A binder for this site on 5-carboxymethyl-2-hydroxymuconate delta-isomerase, an enzyme from Pseudomonadota, has to satisfy two kinds of chemistry at once. The largely helical surface mixes leucine, alanine and phenylalanine with polar side chains, charges and exposed backbone. Covering the nonpolar groups is favorable, but any polar group that loses its water in the process needs a new partner.

The target has the sequence: MPHFITECTDNIRQQAQLPALFAQVSLLLAGSGLFPLGGIRSRAHWIDTWQMADGRHEYAFVHMTLKIGHGRTPDQLQPVMNDLFALIKTHFAPLMAERYLALSLAVEELPEVLNFKQNNVHALFRKD

The starting design is a two-helix minibinder of 63 residues: SALEESKREQIAFIFKSFSTYLRRYRAAKAEAKSGKEEEDLEAEFKAMTALFLRMLELVFALQ

In silico complex, binder last:
């Protein structure tokens, strides 16, 4: 049930090319064996009003949050999360070379209780 | 260029991720105990392969 959430300044809407990033995030997470493919969801929220630093340049940012379910250890997660941020840096490297851009990723674990799910997409990747 | 280097590195990440999956797939297939388990593994394999191929296309199309 991972949610990969991007909050992006909309001055990079065309250059961010997020569909390619989202597909790679899906392969990385599902390929690790820690996350079923049918639970992985990625999205973008475009920001039309922001202020960054001194406001004197055409700054941009992408703040990313990965929300995951409980039950995995830090030892299981750290290698995959290191690879995730490396992937993010690689994807945005051309844009970083052309403009002021800040990237950040936070990984959040959802609680074990008060966490409700129903998802019929899983069946596409499992025979009944 | 920075774009071409990024594309090469992203292709490497894609192959690494898919290779990691393939090792787990082969191990799981060798240990499968039922036809149901084998069918589940093959359904996932088809999906992961399709995702891998689509991602190569998306990376080659990056601007």
């Amino acid at each position: 049930m991972p949610h990969f959430i991007t909050e992006c300044t909309d001055n990079i809407r065309q250059q961010a090319q997020l569909p390619a990033l989202f597909a790679q995030v899906s392969l990385l997470l599902a390929g690790s064996g820690l996350f079923p493919l049918g639970g992985i969801r990625s999205r973008a929220h475009w920001i039309d009003t922001w202020q960054m630093a001194d406001g004197r340049h055409e700054y941009a940012f992408v703040h990313m949050t990965l929300k995951i379910g409980h039950g995995r250890t830090p030892d299981q997660l750290q290698p995959v999360m290191n690879d995730l941020f490396a992937l993010i840096k690689t994807h945005f490297a051309p844009l970083m070379a052309e403009r002021y851009l800040a990237l950040s990723l936070a990984v959040e674990e959802l609680p074990e209780v008060l966490n409700f799910k129903q998802n019929n997409v899983h069946a596409l990747f499992r025979k009944d | 260029s920075a774009l071409e280097e990024s594309k090469r590195e992203q292709i490497a990440f894609i192959f690494k991720s898919f290779s990691t999956y393939l090792r787990r797939y082969r191990a799981a297939k060798a240990e499968a105990k039922s036809g149901k388990e084998e069918e589940d593994l093959e359904a996932e394999f088809k999906a992961m392969t399709a995702l891998f191929l689509r991602m190569l296309e998306l990376v080659f199309a990056l601007q």

Every structure and outcome described here comes from computational prediction, and none has been measured. Each variant is made from, and compared with, the best design so far, called the parent. Mutations always refer to the binder.

The first variant combines S6->Y, R24->I and L58->V, and comes out behind the starting design in the prediction. In the parent, S6 on the first helix hydrogen bonds to the backbone of target T90, and R24 does the same with target A30 and G31. L58, on the second helix, rests against target A20. Isoleucine cannot reproduce the arginine's hydrogen bonds, which is one plausible cost, but the variant has no reliable bound structure and the three effects cannot be separated.

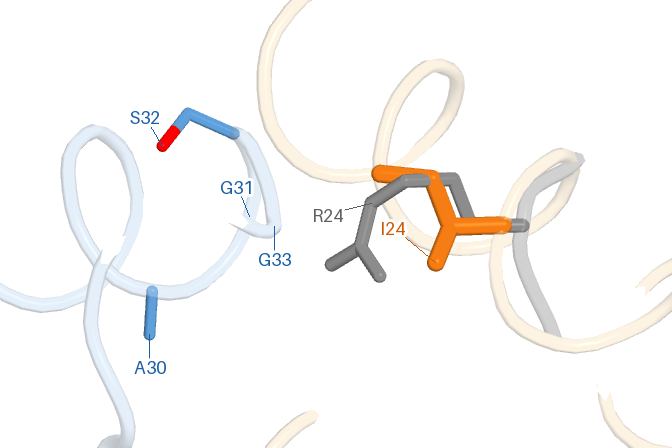
R24->I beside target A30, G31, S32 and G33, with the old side chain in gray, the new one in orange and the target's residues in blue. Throughout, dashed lines are the polar contacts of just the one model drawn; some don't hold up in repeat predictions, and the text doesn't count them.

Together, Q10->F, E39->L and L51->E are predicted to be very harmful. The parent's Q10 hydrogen bonds to target Q24, E39 lies against target K127, and L51 covers target S26 and L27. The model cannot place the variant with confidence. Phenylalanine gives up a polar contact, and glutamate would bring a charge onto a leucine surface, so either could contribute.

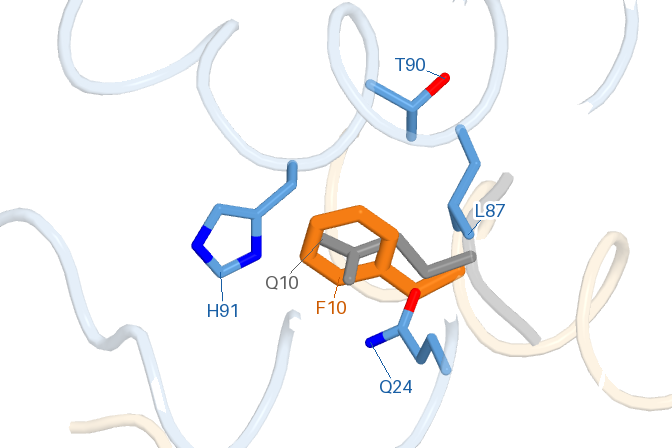
Q10->F with target Q24, L87, T90 and H91.

A43->R, on the second helix, is predicted to be harmless but brings no clear gain, so it is not kept. Alanine touches target F125, and arginine does likewise. The position appears to have room for a long, flexible side chain.

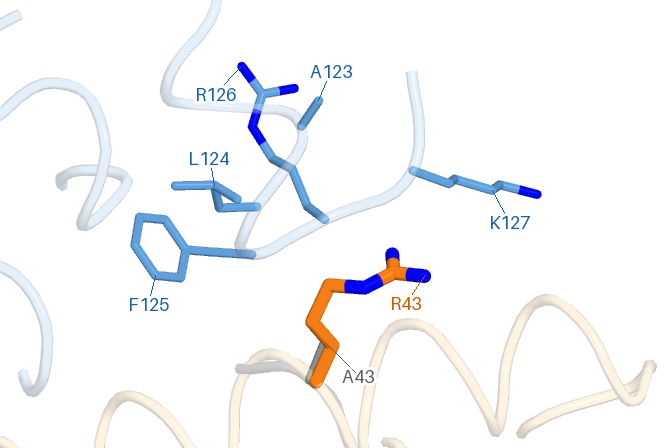
A43->R beside the target stretch from A123 to K127.

The variant carrying E39->D, E44->R and L62->Y falls far behind in the prediction. Before mutation, E39 contacts target K127, E44 grazes target F125, and L62, in the binder's terminal loop, meets target Q17. No dependable complex emerges afterwards. A shortened acid, a reversed charge and a bulkier ring arrive together, and the modest original contacts do not reveal which matters.

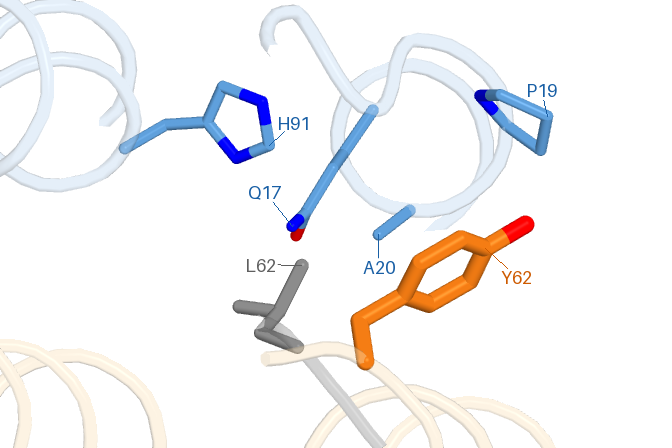
L62->Y with target Q17, P19, A20 and H91.

A2->Q, F13->L and A47->D are predicted to be harmful as a group. In the parent, A2 only brushes target P94 and A97, whereas F13 sits against target L87 and A47 against target F125. The variant's placement is uncertain, but leucine would offer less surface than the ring it replaces, and aspartate would probably be poorly hydrated next to the target's phenylalanine.

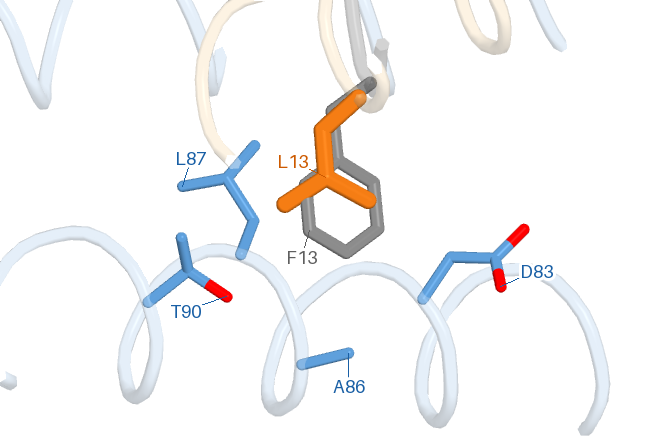
F13->L with target D83, A86, L87 and T90.

With D40->I, A43->K and E44->P, the design comes out behind in the prediction. These second-helix positions face the end of the target chain: D40 touches target R126 and hydrogen bonds to the backbone of K127, while A43 and, marginally, E44 meet target F125. No trustworthy arrangement is found for the variant. Isoleucine has no side-chain group for hydrogen bonding and proline tends to break helices, which makes both reasonable suspects.

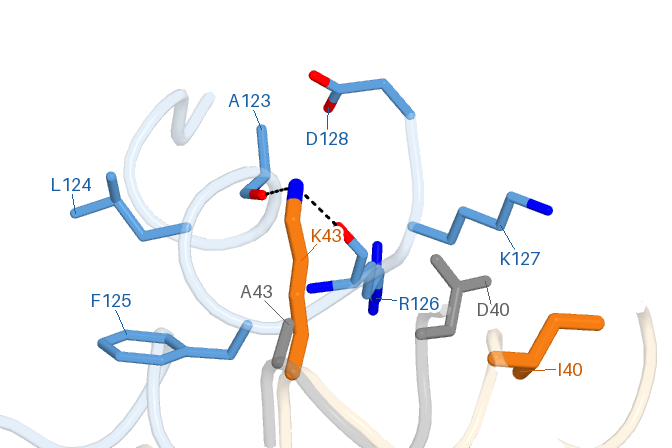
A43->K and D40->I beside target residues A123 to D128.

E44->D alone is predicted to be harmful. Where glutamate scarcely reaches target F125, the new residue forms a backbone-to-backbone hydrogen bond with it, and binder A43 gains contact with target R126. These added contacts do not explain the result. Aspartate's weaker preference for helices may outweigh them.

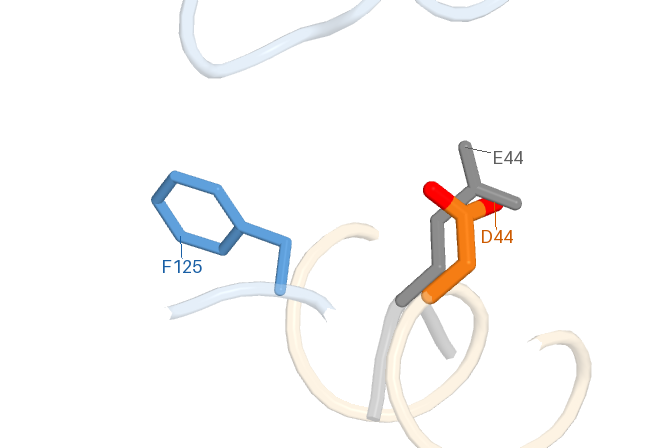
E44->D next to target F125.

Y21->H, on the first helix, leaves the design far behind its parent in the prediction. Tyrosine lies against target G31, where the absence of a side chain lets a ring approach the backbone closely. With histidine, the binder can no longer be positioned reliably. The likely inference is that this patch prefers a larger, less polar ring than imidazole.

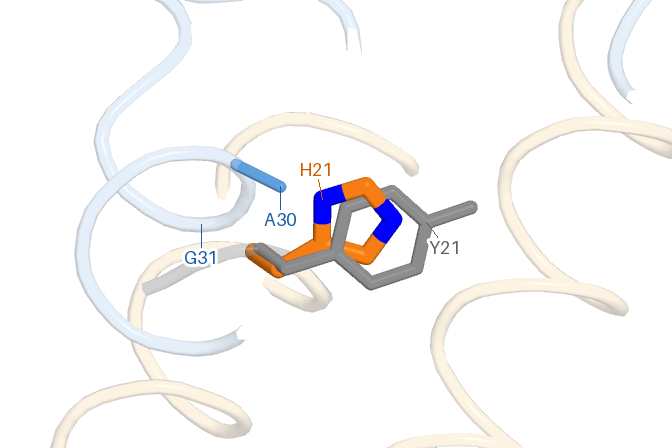
Y21->H with target A30 and G31.

The variant F13->Y comes out behind in the prediction. Phenylalanine contacts target L87, whereas tyrosine contacts the neighboring A86 instead. The added hydroxyl may displace the ring from the leucine, trading a substantial nonpolar partner for a smaller one.

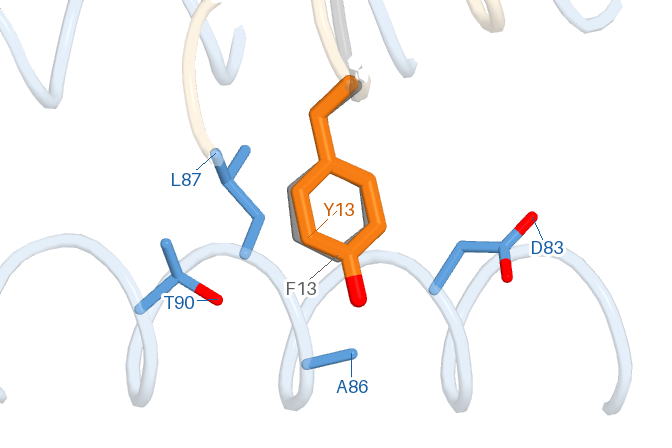
F13->Y among target D83, A86, L87 and T90.

A47->L is predicted to be strongly harmful. The parent's alanine methyl group rests on target F125, and the leucine variant yields no convincing complex. Since leucine is also nonpolar, size is the probable difficulty: the second helix may pass too close to the target to admit more bulk. That reading also fits the earlier variant containing A47->D.

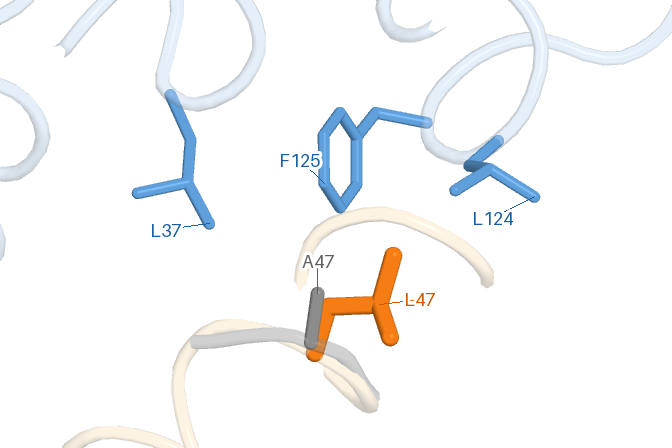
A47->L with target L37, L124 and F125.

A43->Q finishes about level with the parent in the prediction and is not retained. Glutamine preserves the contact with target F125, adds contacts with L124 and R126, and hydrogen bonds to the backbone of target L124. The cost of ordering and dehydrating a flexible amide may cancel what these interactions offer.

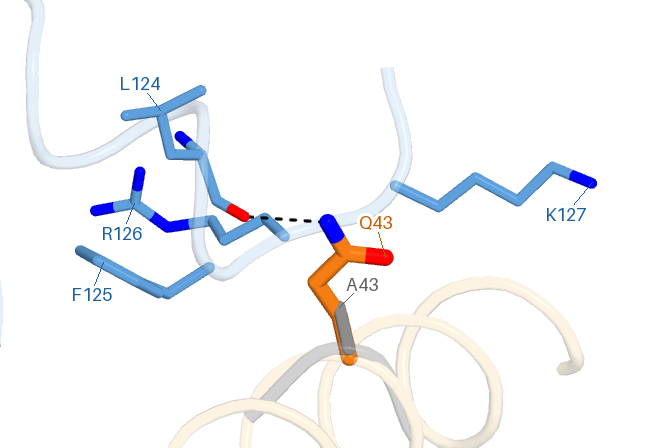
A43->Q beside target L124, F125, R126 and K127.

Q10->K is predicted to be harmless, without enough benefit to replace the parent. Glutamine hydrogen bonds to target Q24 and lies against Q24, T90 and H91. The lysine residue bonds to target Q24 and H91 but no longer rests on T90 or H91. One long polar side chain seems able to stand in for another here.

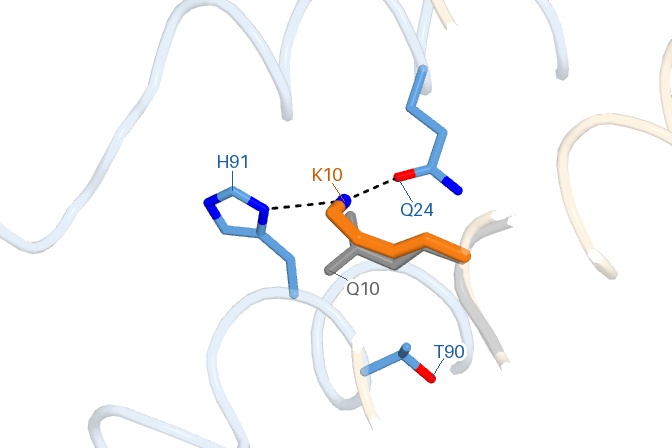
Q10->K with target Q24, T90 and H91.

Combining I14->M, E39->D and M48->R puts the variant far behind in the prediction. The parent's I14 contacts target Q24, E39 contacts target K127, and M48 covers target A30. The new complex is too uncertain to interpret. Arginine would introduce a charge at a nonpolar contact, although E39->D also occurs in an earlier variant that fares very poorly, and neither mutation is tested alone.

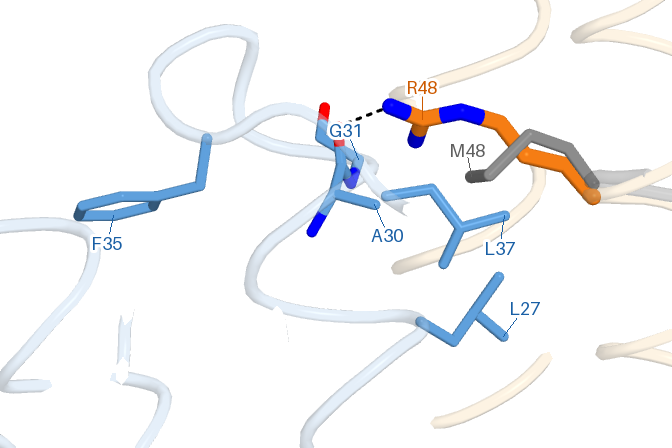
M48->R with target L27, A30, G31, F35 and L37.

The set F18->D, K36->H and D40->E is predicted to do considerable harm. F18 originally lies on target L27, while K36 and D40 both hydrogen bond to the backbone of target K127. The model settles on no credible position for this variant. A carboxylate is a poor replacement for a ring against leucine, and the other two mutations alter the reach of hydrogen-bonding groups, so both regions may suffer.

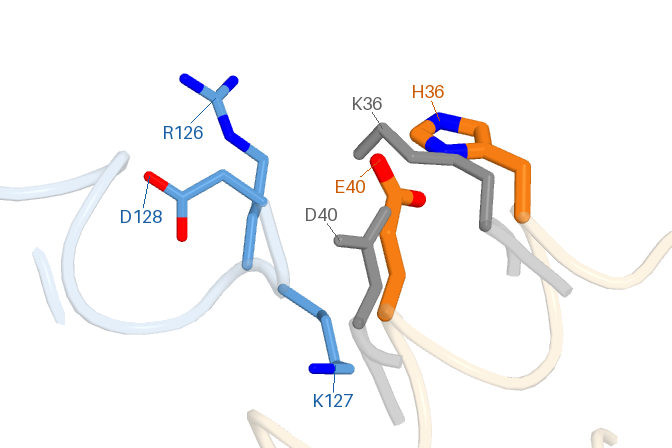
D40->E and K36->H beside target R126, K127 and D128.

S6->L, Q10->V and T20->Y together come out far behind in the prediction. In the parent, S6 and Q10 hydrogen bond to the target's T90 backbone and Q24 respectively, and T20 makes only glancing contact with target G31. The variant's contacts cannot be assigned with confidence. Leucine and valine remove the side-chain polarity behind those bonds, and tyrosine could crowd the glycine patch.

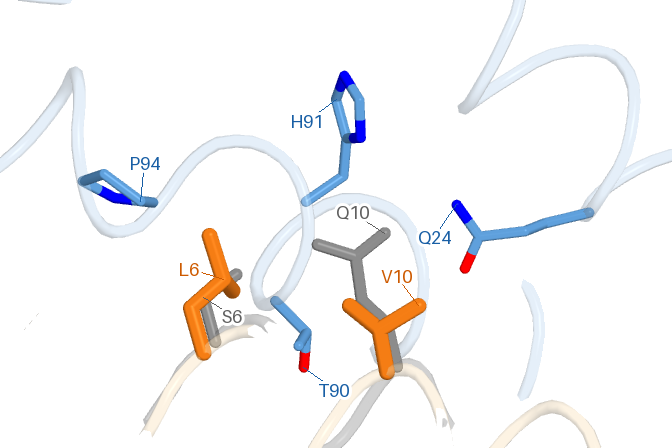
S6->L and Q10->V with target Q24, T90, H91 and P94.

The combination of I14->A, Y21->F and A43->R is predicted to be very helpful, and this variant becomes the parent. Where isoleucine presses on target Q24, alanine only skims Q24 and L27. F21 keeps the ring contact with target G31. R43 retains target F125 and reaches K127, although this brings two positive charges close. Elsewhere, binder F52 gains contact with target L27, while binder Q10 exchanges its hydrogen bond to target Q24 for one involving backbone and stops resting on Q24 and T90.

Less bulk at position 14 may let the helices settle differently around target L27, and the tyrosine hydroxyl at position 21 appears dispensable. A43->R makes little difference alone, which suggests that the gain needs at least one of the other mutations, but no single one can be credited.

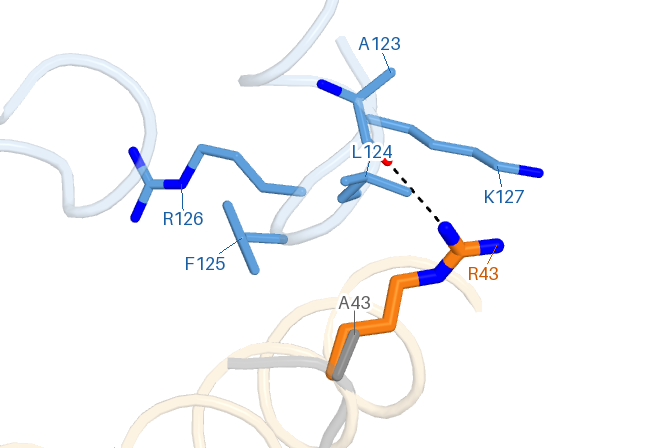
A43->R with target A123, L124, F125, R126 and K127.

On this new parent, M55->S comes out ahead in the prediction and is carried forward. Methionine, on the second helix, lies against target A23 and Q24, whereas serine hydrogen bonds to the backbone of A23. Binder E9 and Q10 gain hydrogen bonds to target T90 and H91 respectively, and binder V59 meets target Q24, while binder F13 loses contact with target L28. A short hydroxyl side chain plausibly allows a closer approach while supplying a partner for the target's backbone.

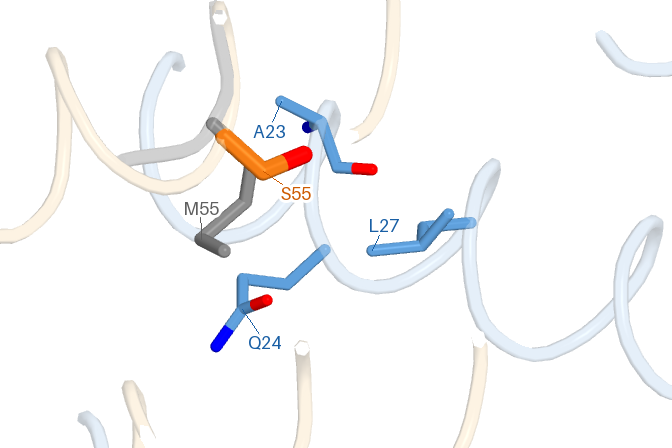
M55->S with target A23, Q24 and L27.

The best design overall carries I14->A, Y21->F, A43->R and M55->S. It comes out far ahead of the starting design in the prediction, and its interface is modelled with confidence.

Its sequence is: SALEESKREQIAFAFKSFSTFLRRYRAAKAEAKSGKEEEDLEREFKAMTALFLRSLELVFALQ

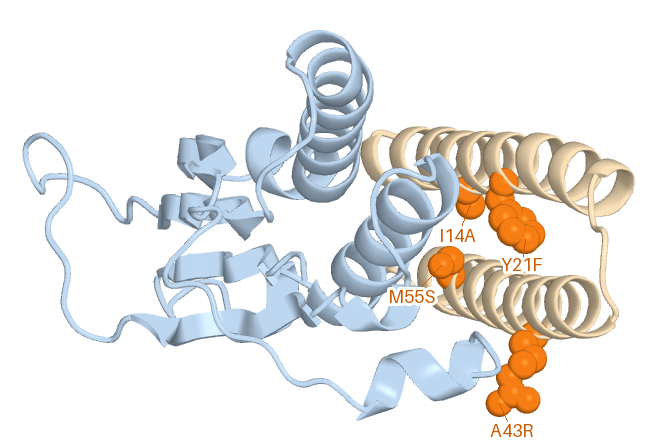
The whole final complex, with the target in pale blue, the binder in pale orange and the side chains that differ from the start as orange spheres.

The predictions favor a binder with a nonpolar center and polar contacts around it. In the final model, binder S17, L51 and F52 gather on target L27, M48 covers target A30, and F13 lies across target D83, A86 and L87. Around them, binder S6, E9 and Q10 hydrogen bond to the target at T90 or H91, while R24, D40 and R43 engage the target backbone at A30 and G31, at K127, and at A123 and L124 respectively. Binder K16 and E39 form salt bridges with target D83 and K127. Many of these roles rest on the modelled contacts and are not isolated by a single mutation.

At individual binder positions, the predictions favor phenylalanine over tyrosine at 13, a six-membered aromatic ring at 21, and small side chains where the helices appear to run close to the target: alanine at 47, serine at 55 and, on the evidence of a combined variant, alanine at 14. Position 10 accepts glutamine or lysine, and position 43 accepts alanine, glutamine or arginine. The clearest things to avoid are leucine's bulk at 47, histidine at 21 and aspartate at 44. More tentatively, the predictions also disfavor placing charges on the nonpolar contacts at 18, 48 and 51, or replacing the hydrogen-bonding side chains at 6, 10, 24 and 40 with hydrophobic ones.